Biochemist: The target is a tetrapyrrole methylase domain-containing protein from Propionibacteriaceae, possibly a single domain of it.

Target sequence: MSEITFTALSGAPTADPNLKTMTTGPSGLVLGIGQGGPVTMRLFRSQATRLFLATPEYMTWLLAFRAMCLGAHLSVIVEDHRRWLTLADTVRACGGTIDLLRGTENIPGQGRPYRPSLIIDGMQAIPPTERLGAWQSLVTLGDPSAGKAVSDLRAADVALIAPMSSKAAEHLRRAYALASGQVKAVTDLEETELVVASVRRMSRVNVAPSPTEYRMLFGR

Starting minibinder: MKKIEATSEILPDGTIEIKIETEDYEFYIEIKDGEARAIAQPLSEDALFDKNEKTFTFLFSDDLVIGNIPGYPAFFFYPKEGKLEILN

Predicted structure:
């Protein structure tokens, strides 16, 4: 039982002959395929969401592109804009919006349900203590092997990581209170796999692009 | 009796934004130029990865939203007045 029918409203005191219907749409981002099937992330919520991301560039682009498909405005803070021009061109060709930035100027203060805000911060321009708005998600591009990785991971709601070095795996174990066996299981990721991790949870997700996504993002 | 709360905001361009709150979901509705969009956001503890993809249908016009959410009373919401009327 997941849908209200018009017959449930037949007793209403006044029926407006101009009444129309609206149906709720999907709100989650499909990240990929896990052991239990599709993994969907509700990236945009009435509260802010923080992601720690350390993946190959193509996986980062997939996340950004899929967020754009949900209606998100993209704000990308990176030193080298040239590496991001293909993504930006593709997003704009699809009718989406993206800003390539070197600082926090022109970042929205919040998103809205129908136009969320995704920030990809590759320059550590936004500290963990910065207040984020509703319908806004921050993806911090980080180094899980760095000395401060444990504190950065703890500041995030979820971490997406590939590939997994032994030092990164140890930081992840400490940050999220994972078992040693869980951490060992992810040192042998396939090329299109990443680890999704949060406090006491970890799983492997295959994030390969669809043929259409591949043509749009990586086919010249 | 399960509670329903509703609020609205009318933007300068005439767009109506509506928030409907229940114990299990928040609904965010936009009415603009005679068309509407809606999002249902679950309030479960694991909402970031909640796999429950329910759909909900509402009736609407320029000044009325009618809802009949399973497990809740039917209601009329008048977004220009900010008035919620619960039906038995």
């Amino acid at each position: 039982m997941s849908e209200i029918t018009f017959t449930a409203l037949s007793g209403a005191p006044t029926a407006d002959p101009n009444l129309k219907t609206m149906t709720t749409g999907p709100s989650g981002l499909v990240l990929g395929i896990g052991q239990g099937g599709p993994v969907t992330m509700r990236l945009f919520r009435s509260q802010a969401t923080r992601l720690f991301l350390a993946t190959p560039e193509y996986m980062t682009w997939l996340l950004a592109f899929r967020a754009m498909c949900l209606g998100a405005h993209l704000s990308v803070i990176v030193e080298d804009h040239r590496r991001w021009l293909t993504l930006a061109d593709t997003v704009r060709a699809c009718g989406g919006t993206i800003d390539l930035l070197r600082g926090t100027e022109n970042i929205p203060g919040q998103g809205r349900p129908y136009r969320p805000s995704l920030i990809i911060d590759g320059m550590q321009a936004i500290p963990p203590t910065e207040r984020l708005g509703a319908w806004q998600s921050l993806v911090t591009l980080g180094d899980p092997s760095a000395g401060k990785a444990v504190s950065d991971l703890r500041a995030a709601d979820v971490a997406l990581i590939a590939p997994m070095s032994s030092k990164a795996a140890e930081h992840l174990r400490r940050a999220y209170a994972l078992a040693s066996g869980q951490v060992k299981a992810v040192t042998d990721l396939e090329e299109t796999e990443l680890v999704v991790a949060s406090v006491r949870r970890m799983s492997r997700v295959n994030v390969a692009p669809s043929p259409t996504e591949y043509r749009m993002l990586f086919g010249r | 009796m399960k509670k329903i709360e509703a609020t609205s905001e009318i933007l300068p361009d005439g767009t109506i934004e509506i928030k409907i709150e229940t114990e299990d979901y928040e609904f965010y509705i936009e009415i603009k130029d005679g068309e509407a969009r809606a999002i249902a956001q679950p309030l479960s503890e694991d909402a970031l990865f909640d796999k429950n993809e329910k759909t909900f249908t509402f009736l609407f016009s320029d000044d009325l939203v009618i809802g009949n959410i399973p497990g809740y009373p039917a209601f009329f919401f008048y977004p220009k007045e900010g008035k919620l009327e619960i039906l038995n």

Structural biologist: All the structures and binding outcomes here are computed, and none is measured.

Biochemist: Is Glu17Gln + Ala74Leu in the binder a gain, a loss or neutral for binding?

Structural biologist: A predicted loss. Glu17, on the binder's second strand, forms a salt bridge with target Arg112, which neutral glutamine only grazes. Loop position 74 has no steady target contact either way, so the missing charge is the likelier cause.

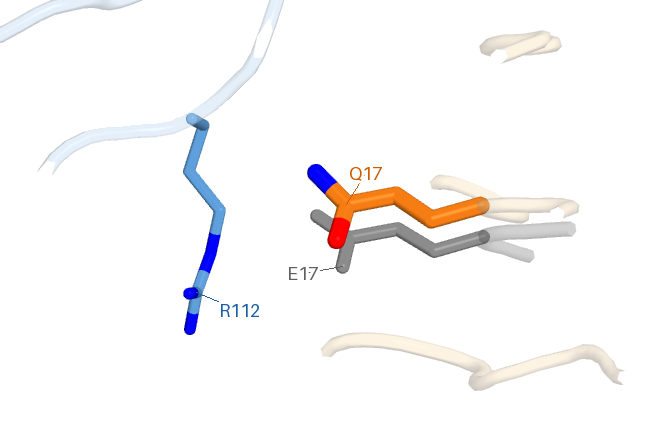
Glu17Gln beside target Arg112, with the old side chain gray, the new one orange and target residues blue. Throughout, dashed lines are the polar contacts of just the one model drawn; only those that persist from model to model count as bonds in the text.

Biochemist: Would Gly34Ala + Pro42His tighten or loosen the grip on the target?

Structural biologist: Loosen it greatly, in the model, leaving no reliable pose. The backbone of loop residue Gly34 hydrogen-bonds to target Lys20, and Pro42, on the fourth strand, rests against target Arg42. Glycine and proline both have unusual backbone preferences, so either replacement could distort the binder.

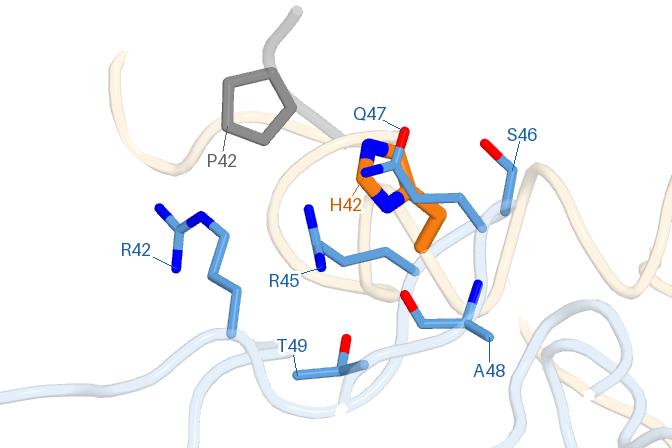
Pro42His overlaid on the incumbent's pose, near target Arg42, Arg45 and Ser46.

Biochemist: Would Tyr28Phe + Ile39His be worth keeping?

Structural biologist: Yes, predicted binding improves, and this becomes the incumbent. On the third strand, Phe28 retains the tyrosine's packing against target Pro113 and Trp135. On the fourth, His39 still touches target Ser27 and Tyr114, trades Pro113 for Trp135, and adds a side-chain hydrogen bond to Tyr114 that isoleucine cannot make. A polar ring plausibly suits this aromatic patch, though neither edit is tested alone.

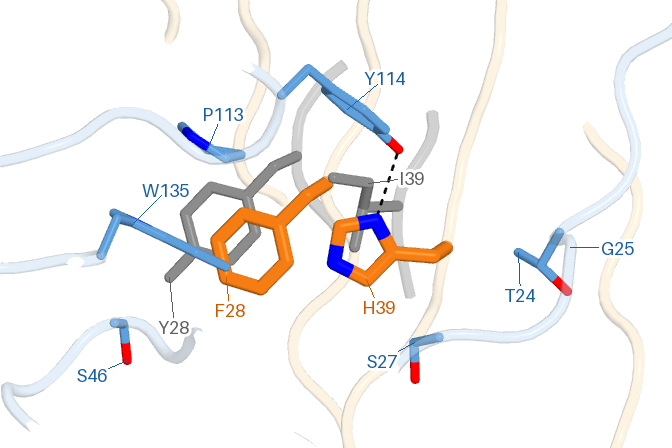
Ile39His and Tyr28Phe by target Ser27, Pro113, Tyr114 and Trp135.

Biochemist: How would you label His39Trp + Phe60Ser: gain, loss or neutral?

Structural biologist: A large predicted loss, with no dependable pose. Tryptophan may be too bulky for the histidine's place beside target Tyr114. Phe60, on the binder's fifth strand, pairs its backbone with target Lys20 and covers Lys20, Thr21 and Met22, a surface serine is too small to bury.

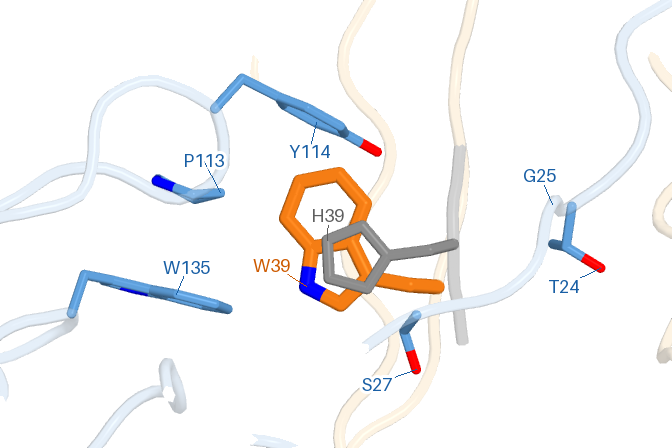
His39Trp overlaid on the incumbent's pose, near target Ser27, Tyr114 and Trp135.

Biochemist: Does Phe58Tyr + Phe60Ser make the hold tighter or looser?

Structural biologist: Far looser, by prediction, and the placement is again uncertain. Binder Phe58 pairs its backbone with target Met22 and lies against its side chain. Adding a hydroxyl there while removing the neighboring ring probably spoils the hydrophobic cover over this target strand.

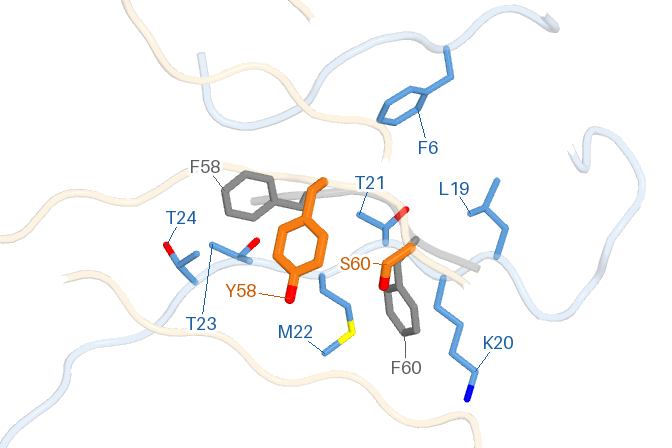
Phe58Tyr and Phe60Ser along target Lys20, Thr21 and Met22.

Biochemist: If Leu11Ala + Phe28Leu were adopted, would it help?

Structural biologist: No, computed binding falls sharply and no credible pose emerges. Leu11, on the binder's first strand, leans on target Arg112, while Phe28 meets target Pro113 and Trp135. Alanine has less reach and leucine lacks a flat aromatic face, so both edits may thin the packing.

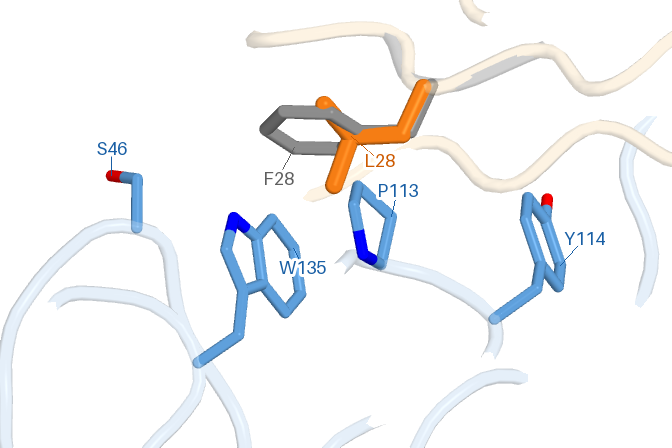
Phe28Leu overlaid on the incumbent's pose, near target Pro113, Tyr114 and Trp135.

Biochemist: Gain, loss or neutral for Ile66Thr + Phe76Arg?

Structural biologist: A predicted gain, and both edits carry forward. On the sixth strand, Ile66 touches target Phe6 and Leu19, whereas threonine only brushes Leu19. On the seventh, Phe76 sits against target Pro13, whereas arginine just skims Thr14. Binder Leu64 now packs against Leu19, but the contacts don't really explain the improvement.

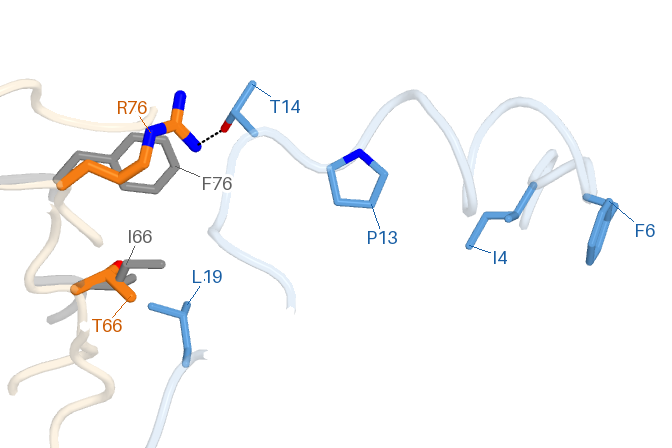
Phe76Arg and Ile66Thr near target Phe6, Pro13, Thr14 and Leu19.

Biochemist: Would Glu17Lys + Ala40Leu tighten the grip or loosen it?

Structural biologist: Loosen it severely, the model says, without settling on a pose. Lysine puts a positive charge where binder Glu17 pairs with target Arg112. Ala40, on the fourth strand, lies just beside target Thr24 and Ser27, where leucine may not fit.

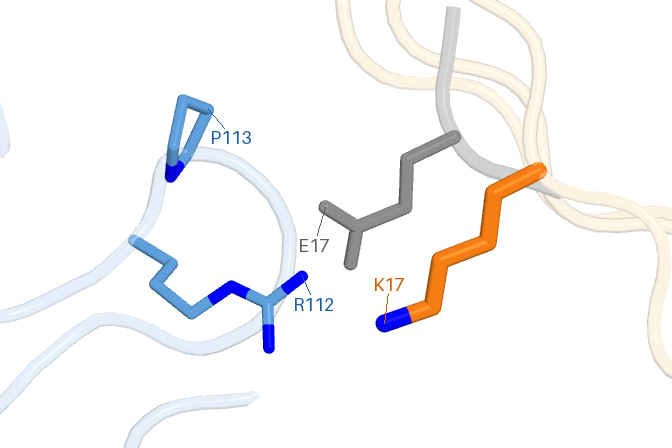
Glu17Lys near target Arg112 and Pro113.

Biochemist: Is Phe56Gly + Phe60Met worth adopting?

Structural biologist: No, predicted binding declines steeply. The backbone hydrogen bonds survive at both positions, but loop residue Gly56 has no ring to lay on target Thr24, and Met60 packs against target Met22 while giving up Lys20 and Thr21. I infer that strand pairing needs side-chain burial to support it.

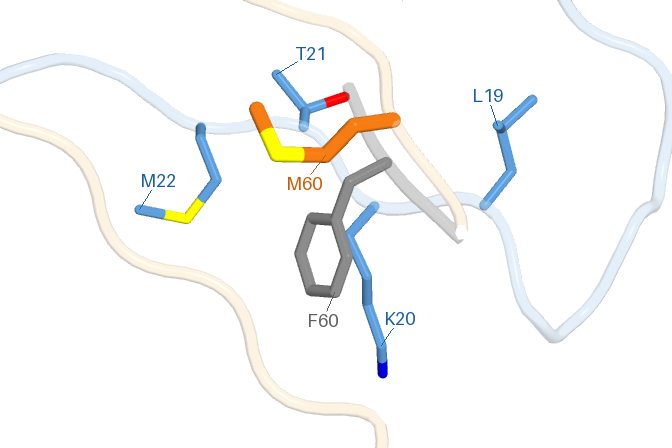
Phe60Met beside target Lys20, Thr21 and Met22.

Biochemist: Which label fits Glu9Asp + Phe49Lys: gain, loss or neutral?

Structural biologist: Loss, a large one in the prediction, with no trustworthy pose. Glu9, on the first strand, also forms a salt bridge with target Arg112, and shorter aspartate may not reach. Loop residue Phe49 sits among target Val39, Met41, Val158 and Val196, with Arg201 alongside. Burying lysine in that greasy patch is probably costly.

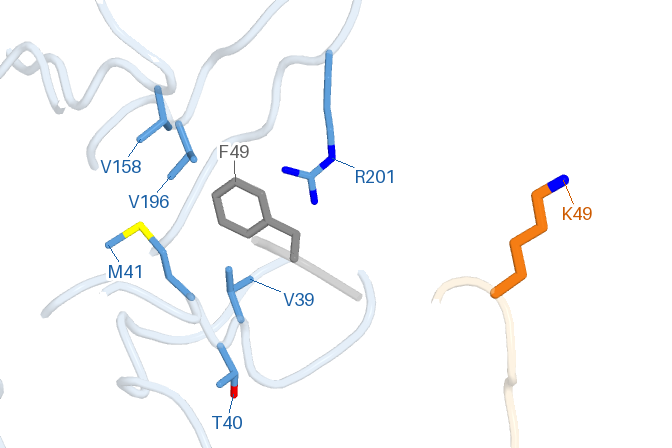
Phe49Lys overlaid on the incumbent's pose, among target Val39, Met41, Val158, Val196 and Arg201.

Biochemist: Tighter or looser with Lys51Asn + Thr66Leu?

Structural biologist: Looser, as modelled. Loop residue Lys51 hardly reaches target Gly36, Pro38 and Arg42, while asparagine rests on target Thr40 without a hydrogen bond. Leu66 reaches target Leu9, but binder Leu64 loses target Leu19 and binder Leu48 loses target Arg45. Those losses may outweigh the new contacts.

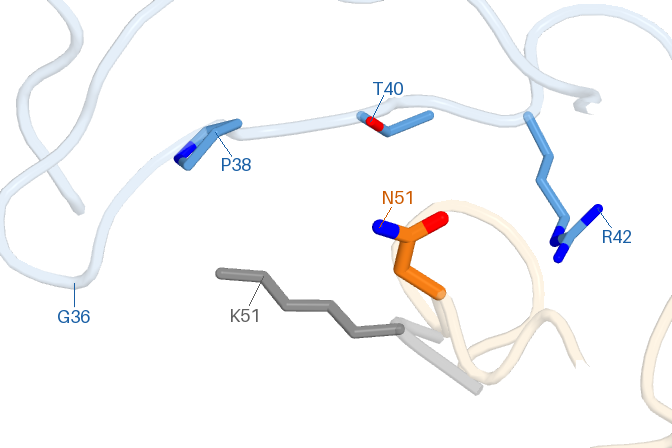
Lys51Asn near target Pro38, Thr40 and Arg42.

Biochemist: Would Leu11Val + Glu17Lys deserve a place in the design?

Structural biologist: No, expected binding drops a long way. Val11 no longer holds against target Arg112, and Lys17 brings a like charge close to it. The salt bridge from binder Glu9 disappears too, as does the His39 side-chain hydrogen bond to target Tyr114. Repulsion plausibly unsettles this whole region.

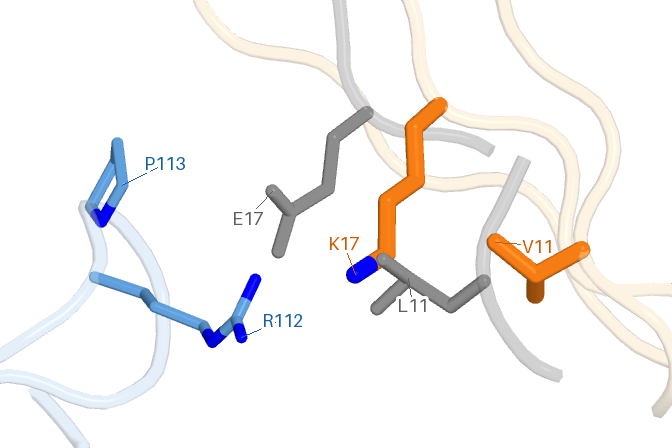
Glu17Lys and Leu11Val by target Arg112 and Pro113.

Biochemist: Do you call Phe49Leu + Lys51Gln a gain, a loss or neutral?

Structural biologist: A computed gain, making this the incumbent. Leu49 keeps hydrophobic contact with target Met41, Val158 and Val196 but releases Val39 and Arg201. Gln51 takes up Val39 and hydrogen-bonds to both the backbone and side chain of target Thr40. Its extra length over asparagine may allow that, though the pair shares the credit. Binder Ala40 and Glu53 also gain hydrogen bonds to target Ser27.

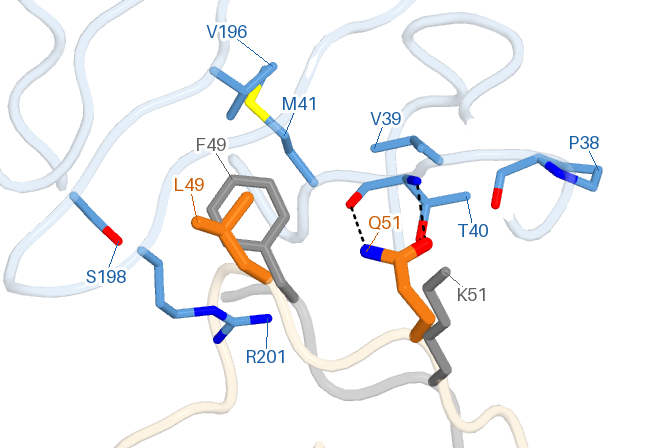
Phe49Leu and Lys51Gln by target Val39, Thr40, Met41 and Val196.

Biochemist: Does Glu17Arg + Phe58Tyr strengthen or weaken the grip?

Structural biologist: It weakens it greatly in the prediction, and no convincing pose remains. Arginine replaces the attraction to target Arg112 with likely repulsion, while tyrosine brings a polar hydroxyl to the packing around target Met22. Either could be responsible.

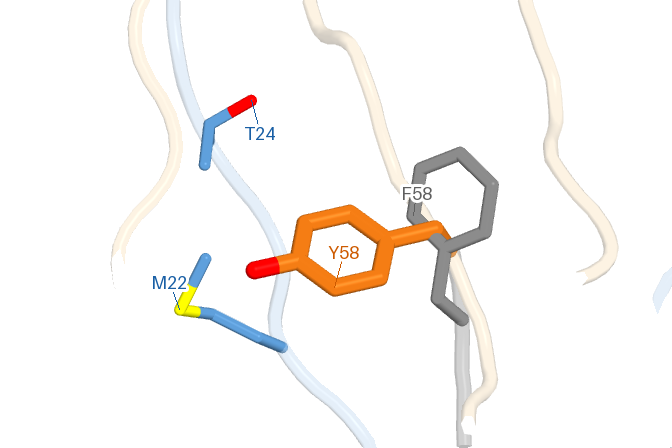
Phe58Tyr near target Met22 and Thr24.

Biochemist: Would you keep Phe28Tyr + Phe58Asp for binding purposes?

Structural biologist: No, modelled binding is far poorer and the pose is unresolved. Tyr28 already packs against target Pro113 and Trp135 in the starting design, so I suspect Asp58, which swaps the ring on target Met22 for a small, charged group.

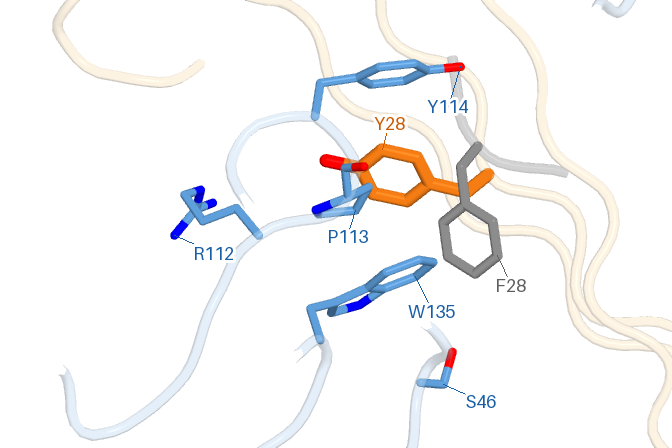
Phe28Tyr overlaid on the incumbent's pose, near target Pro113, Tyr114 and Trp135.

Biochemist: And is Glu30Lys + Ala40Leu a gain, a loss or neutral?

Structural biologist: A large predicted loss, with the binder shifting position. Lys30, on the third strand, still touches target Tyr114, but Leu40 loses alanine's backbone hydrogen bond to target Ser27. Binder Glu9 and Glu26 also lose their bonds to target Arg112 and Ser46, respectively. Crowding at position 40 could drive the shift, as could the added positive charge.

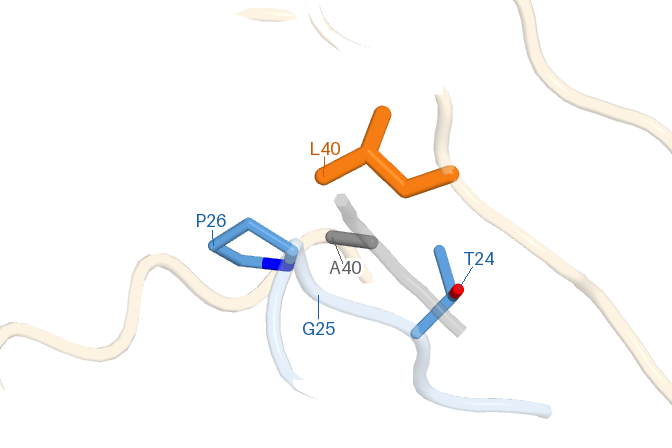
Ala40Leu beside target Thr24, Gly25 and Pro26.

Biochemist: Which design comes out best overall?

Structural biologist: The one carrying Tyr28Phe + Ile39His + Phe49Leu + Lys51Gln + Ile66Thr + Phe76Arg. It is predicted to bind far better than the start, with a confidently modelled interface.

Final sequence: MKKIEATSEILPDGTIEIKIETEDYEFFIEIKDGEARAHAQPLSEDALLDQNEKTFTFLFSDDLVTGNIPGYPAFRFYPKEGKLEILN

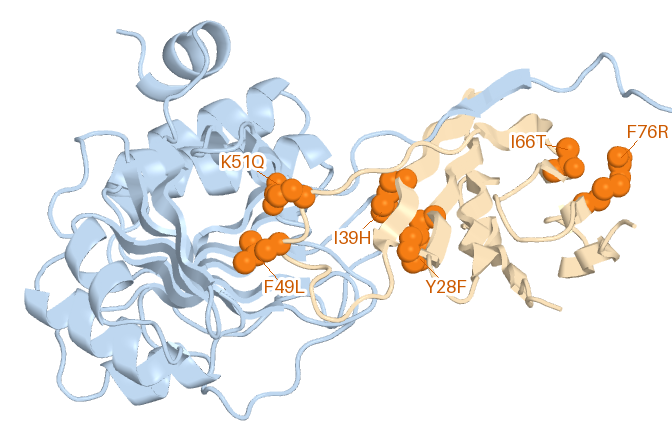
The whole final complex, with the target pale blue, the binder pale orange and side chains that differ from the start as orange spheres.

Biochemist: So what does this target want from a binder?

Structural biologist: The predictions favor backbone pairing along target Lys20 to Thr24, covered by binder Phe56, Phe58 and Phe60. They favor Glu9 and Glu17 facing target Arg112, with Leu11 nearby, and an aromatic ring at binder 28 plus histidine at 39 for target Pro113, Tyr114 and Trp135. The binder's loop does best with hydrophobic Leu49 against target Met41, Val158 and Val196, and Gln51 hydrogen-bonding to target Thr40. At the periphery, binder Thr66 and Arg76 are favored together, for unclear reasons.

Because the edits come in pairs, the warnings for single positions are inferences. The predictions argue against removing or reversing the charge at binder 17, putting charge at 49 or 58, shrinking the phenylalanines, enlarging Ala40 or His39, and replacing Gly34 and Pro42 together.